Designing a minibinder against a Bacteroidaceae terminase gpP-related protein

The binder covered a mostly helical surface, where hydrophobic side chains lay among charged ones, on a terminase gpP N-terminus-related DNA-binding protein from Bacteroidaceae. The target sequence may represent a single domain.

Target: MADLKSEQKKMLARELYMIGNNTFEEIAQKVGAQRQTISRWAKAGKWDALKTGMSITREQSLKNMYQQLDEMNSAILARDPGKRHPDTKEADVMAKLATAIKKLENDVGISDIISVGMRFGEFLRRIDLDKAKEYVKLWDVFLKEQIK

Starting binder, 93 residues in three helices: SDSEDTLFFLILALQTLVFKGMVAVREALEGNSAAIEAAEALQKAGKIVVDMIDALAKKMGEDEVDDLDKELIERAKKRFKEFEKALEEVKKR

All structures and binding effects here were computed, and none was measured. Each variant was built on the best design so far, the incumbent, and compared with it. Swaps always refer to binder positions.

1. A45L enlarged Ala45, which rested on the target's Glu15 from helix 2. The variant's affinity probably sank below the incumbent's. Leucine added the target's Met11 and Leu12, but helix 1 lost contacts elsewhere, suggesting that the extra bulk shifted the binder.

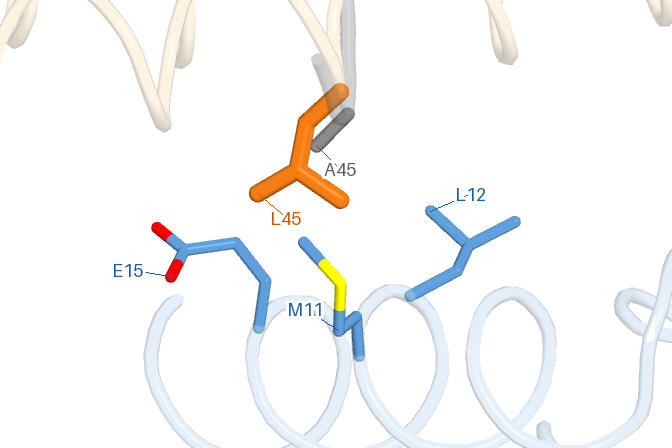
A45L beside the target's Met11, Leu12 and Glu15, with the old side chain gray, the new one orange and target residues blue. Throughout, dashed lines are the polar contacts of just the one model drawn; only those that persist from model to model count as bonds in the text.

2. L42E/I48A changed Leu42, which grazed the target's Glu15, and Ile48, which lay against its Leu4, Gln8 and Leu12. Predicted binding was a tie with the incumbent. Glu42 brought a like charge near Glu15, and Ala48 kept only Gln8. A new hydrogen bond from the binder's Asp51 to that glutamine may have compensated.

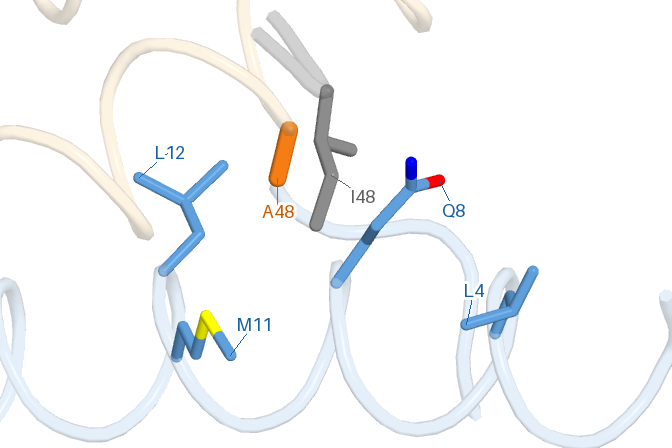
I48A with the target's Leu4, Gln8, Met11 and Leu12.

3. L72Q replaced Leu72 in helix 3, which packed against the target's Lys133, Val136 and Lys137. Modelled binding was weaker. Glutamine retained only Val136. The valine and the lysines' hydrocarbon stems probably suited leucine better than a polar amide.

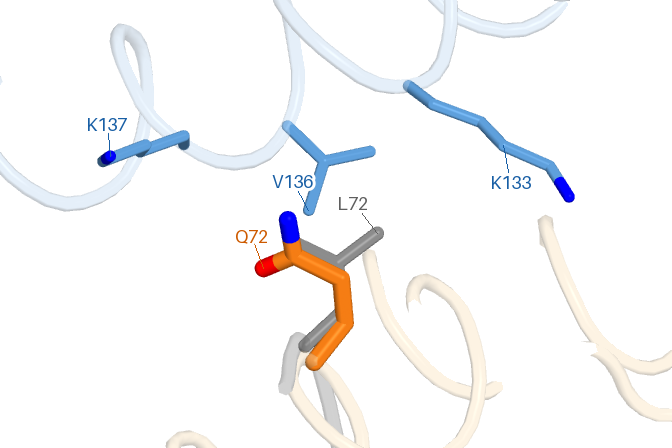
L72Q with the target's Lys133, Val136 and Lys137.

4. D5M/L72M changed Leu72 again, along with Asp5, which formed a salt bridge with the target's Arg125. Computationally, this binder compared very unfavorably with the incumbent. It could not be placed reliably on the target, so neither the lost charge nor the more flexible side chain at 72 could be singled out.

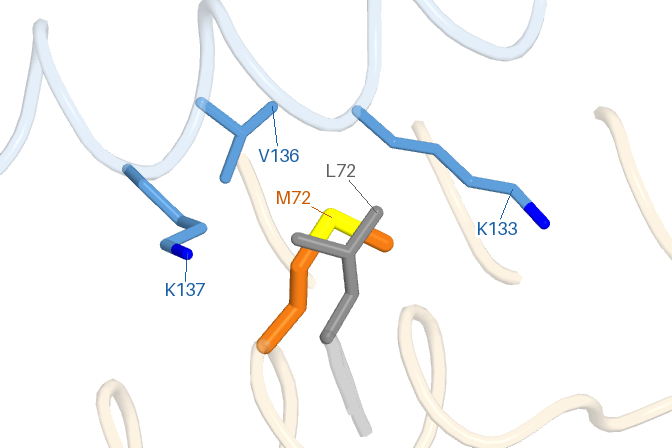
L72M at the target's Lys133, Val136 and Lys137.

5. L72Q/R75K combined the earlier glutamine swap with a change to Arg75, a salt-bridge partner of the target's Asp140. Predicted binding worsened. Gln72 touched the target's Val136 and Lys137, while the shorter Lys75 hardly reached Asp140. Since L72Q had also lost alone, the cost of breaking the bridge remained unclear.

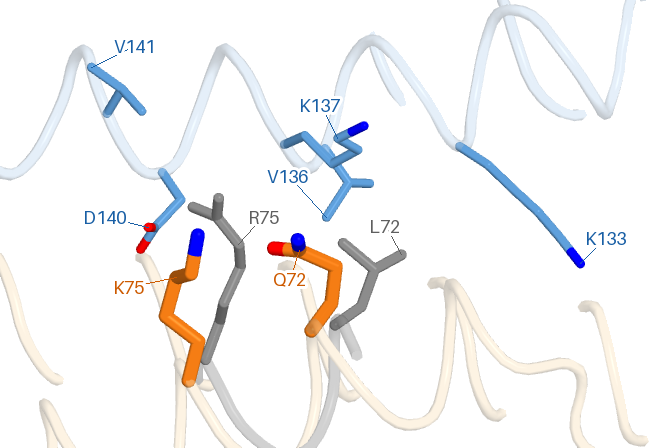
L72Q/R75K with the target's Lys133, Val136, Lys137 and Asp140.

6. L68P replaced Leu68, which lay on the target's Lys133, Glu134 and Lys137. Affinity probably fell below the incumbent's. Proline merely brushed Lys133. Its rigid ring and missing backbone NH may have disturbed the start of helix 3.

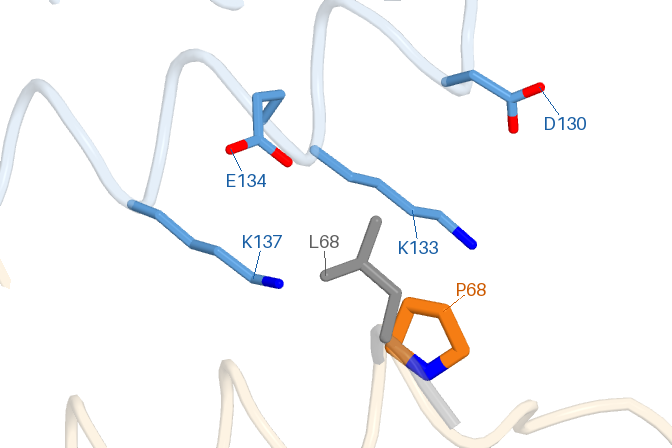
L68P near the target's Lys133, Glu134 and Lys137.

7. A13Q/E71Q changed Ala13, in slight contact with the target's Leu16 and Ile19, and Glu71, salt-bridged to its Lys137. The predicted advantage went to the incumbent. Gln13 packed against Leu16, and Gln71 gave up the bridge. Either an amide among hydrophobic neighbours or the missing charge could have been responsible.

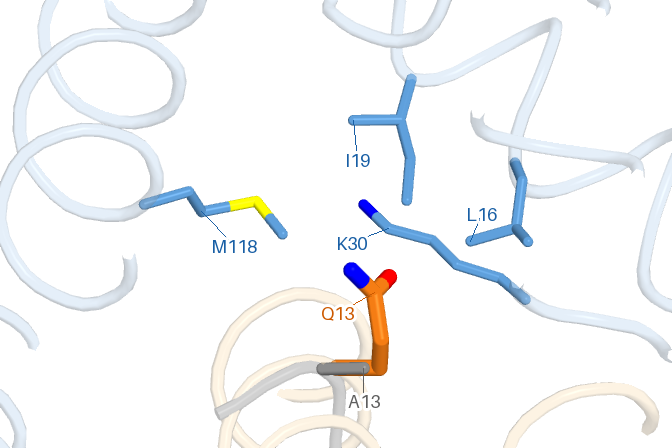
A13Q with the target's Leu16, Ile19 and Met118.

8. Q15D/M22E altered two residues in helix 1. Gln15 hydrogen-bonded to the backbone of the target's Val136 and touched its Asp140 and Leu143, while Met22 lay on its Ile147. Computed binding was weaker. Asp15 lost the hydrogen bond and put negative charge near Asp140, and Glu22 set a charged side chain against the isoleucine. Both were plausible penalties.

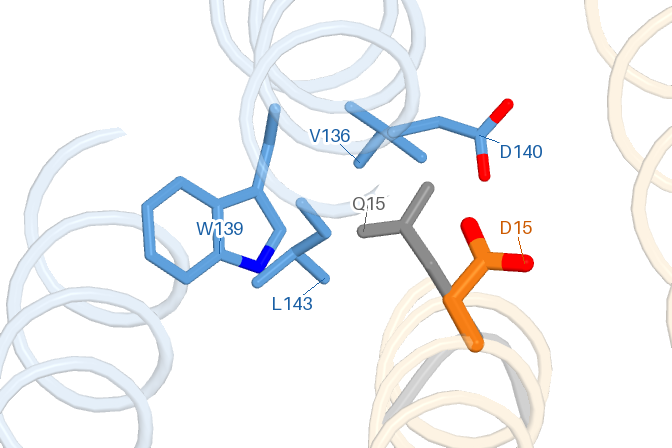
Q15D with the target's Val136, Asp140 and Leu143.

9. L17M/L68Q changed Leu17, which touched the target's Ile19, and Leu68, on its Lys133, Glu134 and Lys137. Computationally, the variant bound comparably to the incumbent. Met17 moved to the target's Leu16, and Gln68 kept only Lys133. Leucine's wider packing at 68 thus seemed dispensable, consistent with proline's problem lying in the backbone.

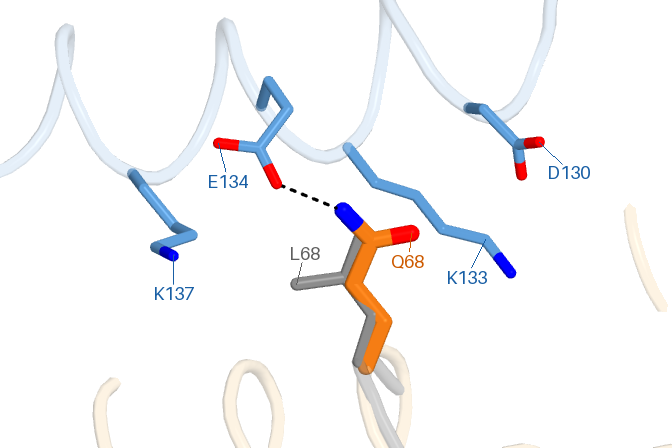
L68Q near the target's Lys133, Glu134 and Lys137.

10. E4W/E71I replaced Glu4, which skimmed the target's Leu129, and Glu71, the partner of its Lys137. Modelled binding worsened. Trp4 settled on the target's Leu129 and Lys133 while the binder's Phe8 lost both, and Ile71 made no lasting contact. The indole may have displaced useful packing, though the broken salt bridge could also account for the result.

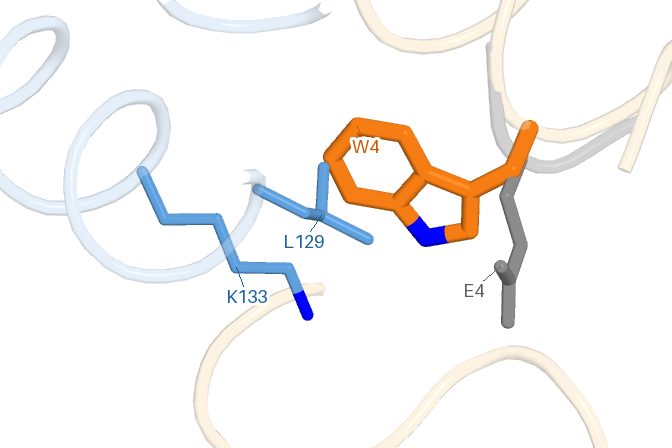
E4W with the target's Leu129 and Lys133.

11. F8Y added a hydroxyl to Phe8, which nestled among the target's Gly121, Arg125, Leu129, Ala132, Lys133 and Val136. Affinity probably stayed level with the incumbent's. Tyrosine kept all that packing and hydrogen-bonded to the Gly121 backbone. The bond may only have repaid the cost of taking the hydroxyl out of water.

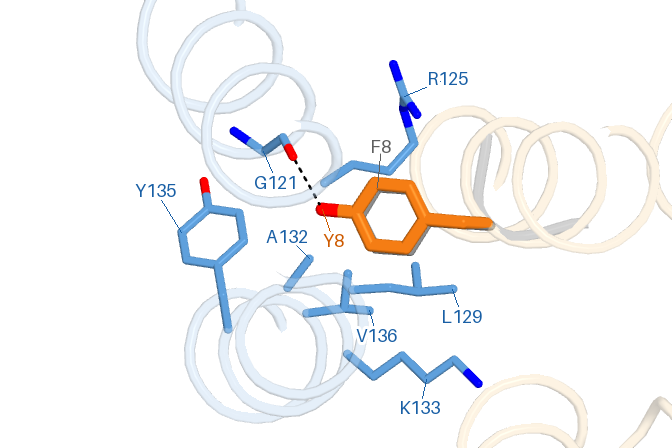
F8Y among the target's Gly121, Arg125, Leu129, Ala132, Lys133 and Val136.

12. A13L enlarged Ala13, which scarcely reached the target's Leu16 and Ile19. The predicted advantage went to the variant by a wide margin, and it became the incumbent. Leucine packed against the target's Leu16 and Met118, probably filling a hydrophobic space that alanine had left open and that glutamine suited poorly.

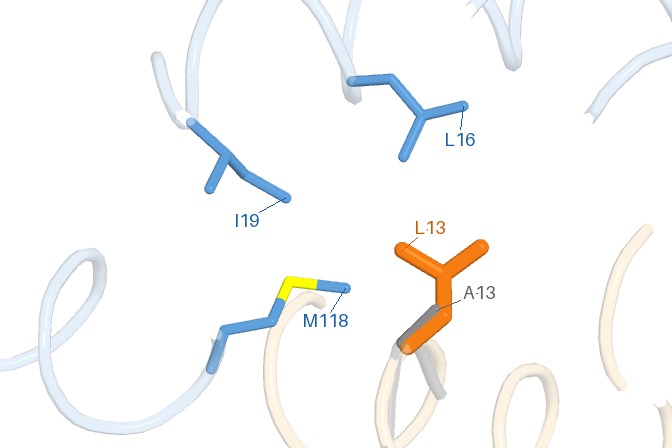
A13L with the target's Leu16, Ile19 and Met118.

13. R79F replaced Arg79, which formed a salt bridge with the target's Asp140 but also sat near its positively charged Lys144. Expected binding was about the same. Phenylalanine lay against the target's Lys144 and Ile147. New packing and relief from repulsion apparently balanced the lost bridge.

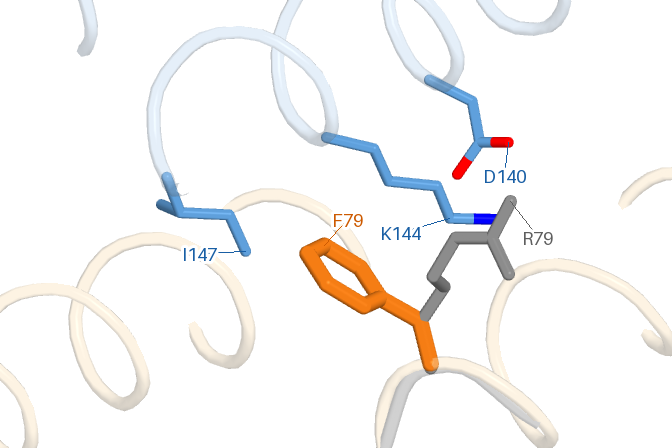
R79F with the target's Asp140, Lys144 and Ile147.

14. E27M removed the charge of Glu27, which sat close to the target's similarly charged Asp107. Computationally, the variant bound about as well as the incumbent. Methionine found no stable partner, and the repulsion it removed had probably been mild.

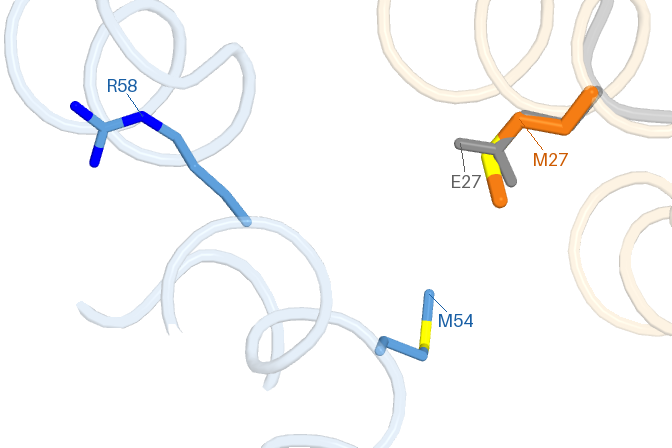
E27M near the target's Met54 and Arg58.

15. A38Q lengthened Ala38, a helix 2 residue without a consistent target contact. Predicted binding held, and the swap was not kept. Glutamine reached the target's Met54, but helix 1 lost contacts with its Met1 and Ile19, perhaps cancelling any gain.

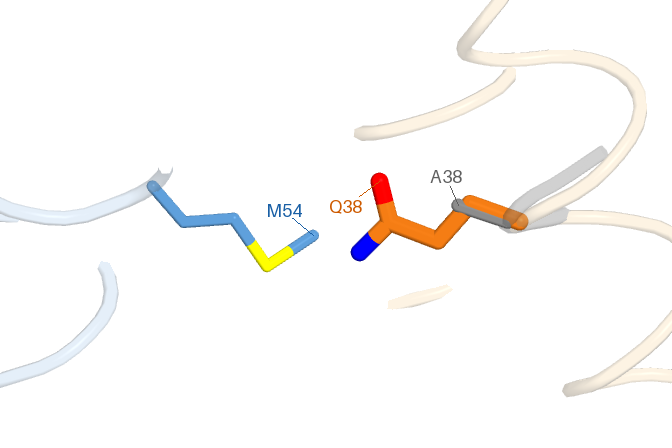
A38Q with the target's Met54.

16. K20W/V23F introduced aromatic rings at Lys20, which lay on the target's Ile19 and Ile114, and Val23, which touched its Ile110. Affinity probably dropped below the incumbent's. Trp20 added the target's Ile110 and Ser111, and Phe23 added its Asp107 and Ile147, but other helix 1 contacts disappeared. Together the rings may have been too bulky for the helix to sit properly.

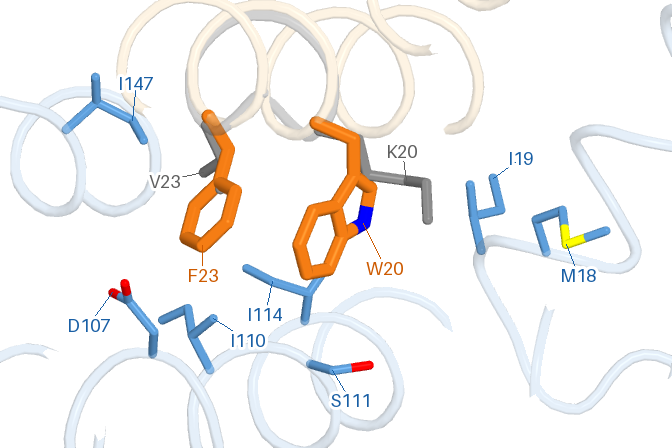
K20W/V23F with the target's Ile19, Asp107, Ile110, Ser111, Ile114 and Ile147.

17. L13R replaced Leu13, which packed against the target's Leu16 and Met118. The incumbent had a large predicted advantage. Arginine lay along the target's Glu15, Leu16 and Ile19 without forming a salt bridge, and both it and the binder's Phe9 lost Met118. A charge probably fitted this hydrophobic site badly.

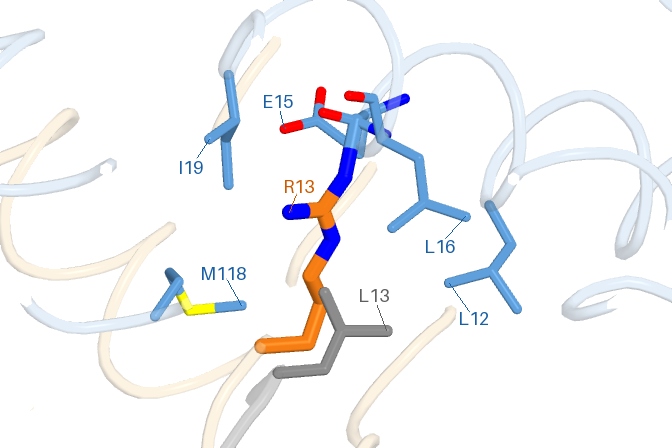
L13R with the target's Glu15, Leu16, Ile19 and Met118.

18. N32Y/A38Q changed the loop residue Asn32 together with Ala38, neither of which had a persistent target contact. Predicted binding was stronger, and the variant became the incumbent. Tyr32 only grazed the target's Ser61, while Gln38 touched its Met54 and hydrogen-bonded to its Arg58. A38Q alone had tied, so the tyrosine seemed to contribute, by itself or with Gln38, although its slight contact did not explain how.

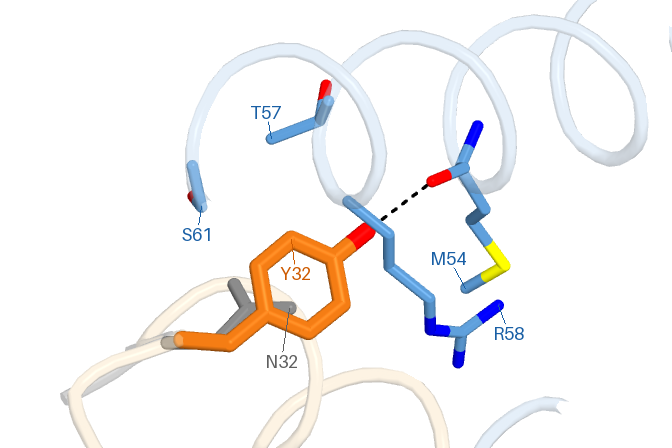
N32Y near the target's Met54, Thr57, Arg58 and Ser61, with the old binder laid onto the new pose.

The best design carried A13L/N32Y/A38Q. It had a confidently modelled interface and was predicted to bind far better than the starting binder.

Final binder: SDSEDTLFFLILLLQTLVFKGMVAVREALEGYSAAIEQAEALQKAGKIVVDMIDALAKKMGEDEVDDLDKELIERAKKRFKEFEKALEEVKKR

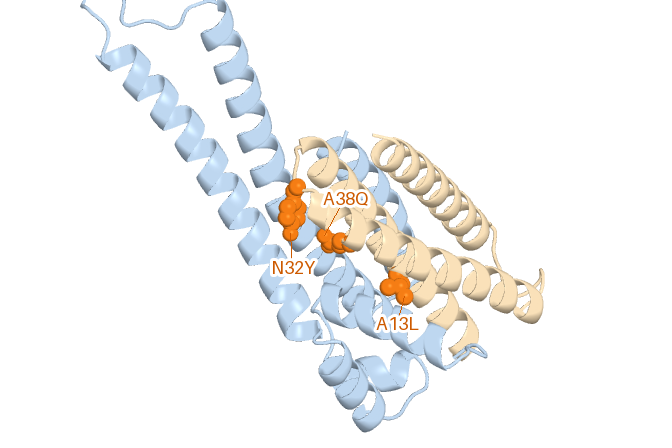
The final complex, with the target pale blue, the binder pale orange and side chains that differ from the start shown as orange spheres.

The predictions favored a hydrophobic face on helix 1, above all leucine at binder position 13, against the target's Met118. Position 8 accepted phenylalanine or tyrosine, and the binder's Phe9, Leu12, Thr16 and Phe19, never varied, completed that face. On helix 3, leucine was preferred at 72, against the target's Val136 and neighbouring lysines, and on helix 2 alanine was preferred to leucine at 45. Tyr32 and Gln38 were favored as a pair near the target's Met54, Arg58 and Ser61.

The predictions also supported keeping the binder's Asp5, Glu71 and Arg75 opposite the target's Arg125, Lys137 and Asp140, and Gln15 at the target's Val136 backbone, although each was changed only alongside another swap. Positions 27 and 79 tolerated hydrophobic replacements. The changes to avoid, by these predictions, were arginine at 13, glutamine at 72, proline at 68, the acidic pair at 15 and 22, and the bulky aromatic pair at 20 and 23.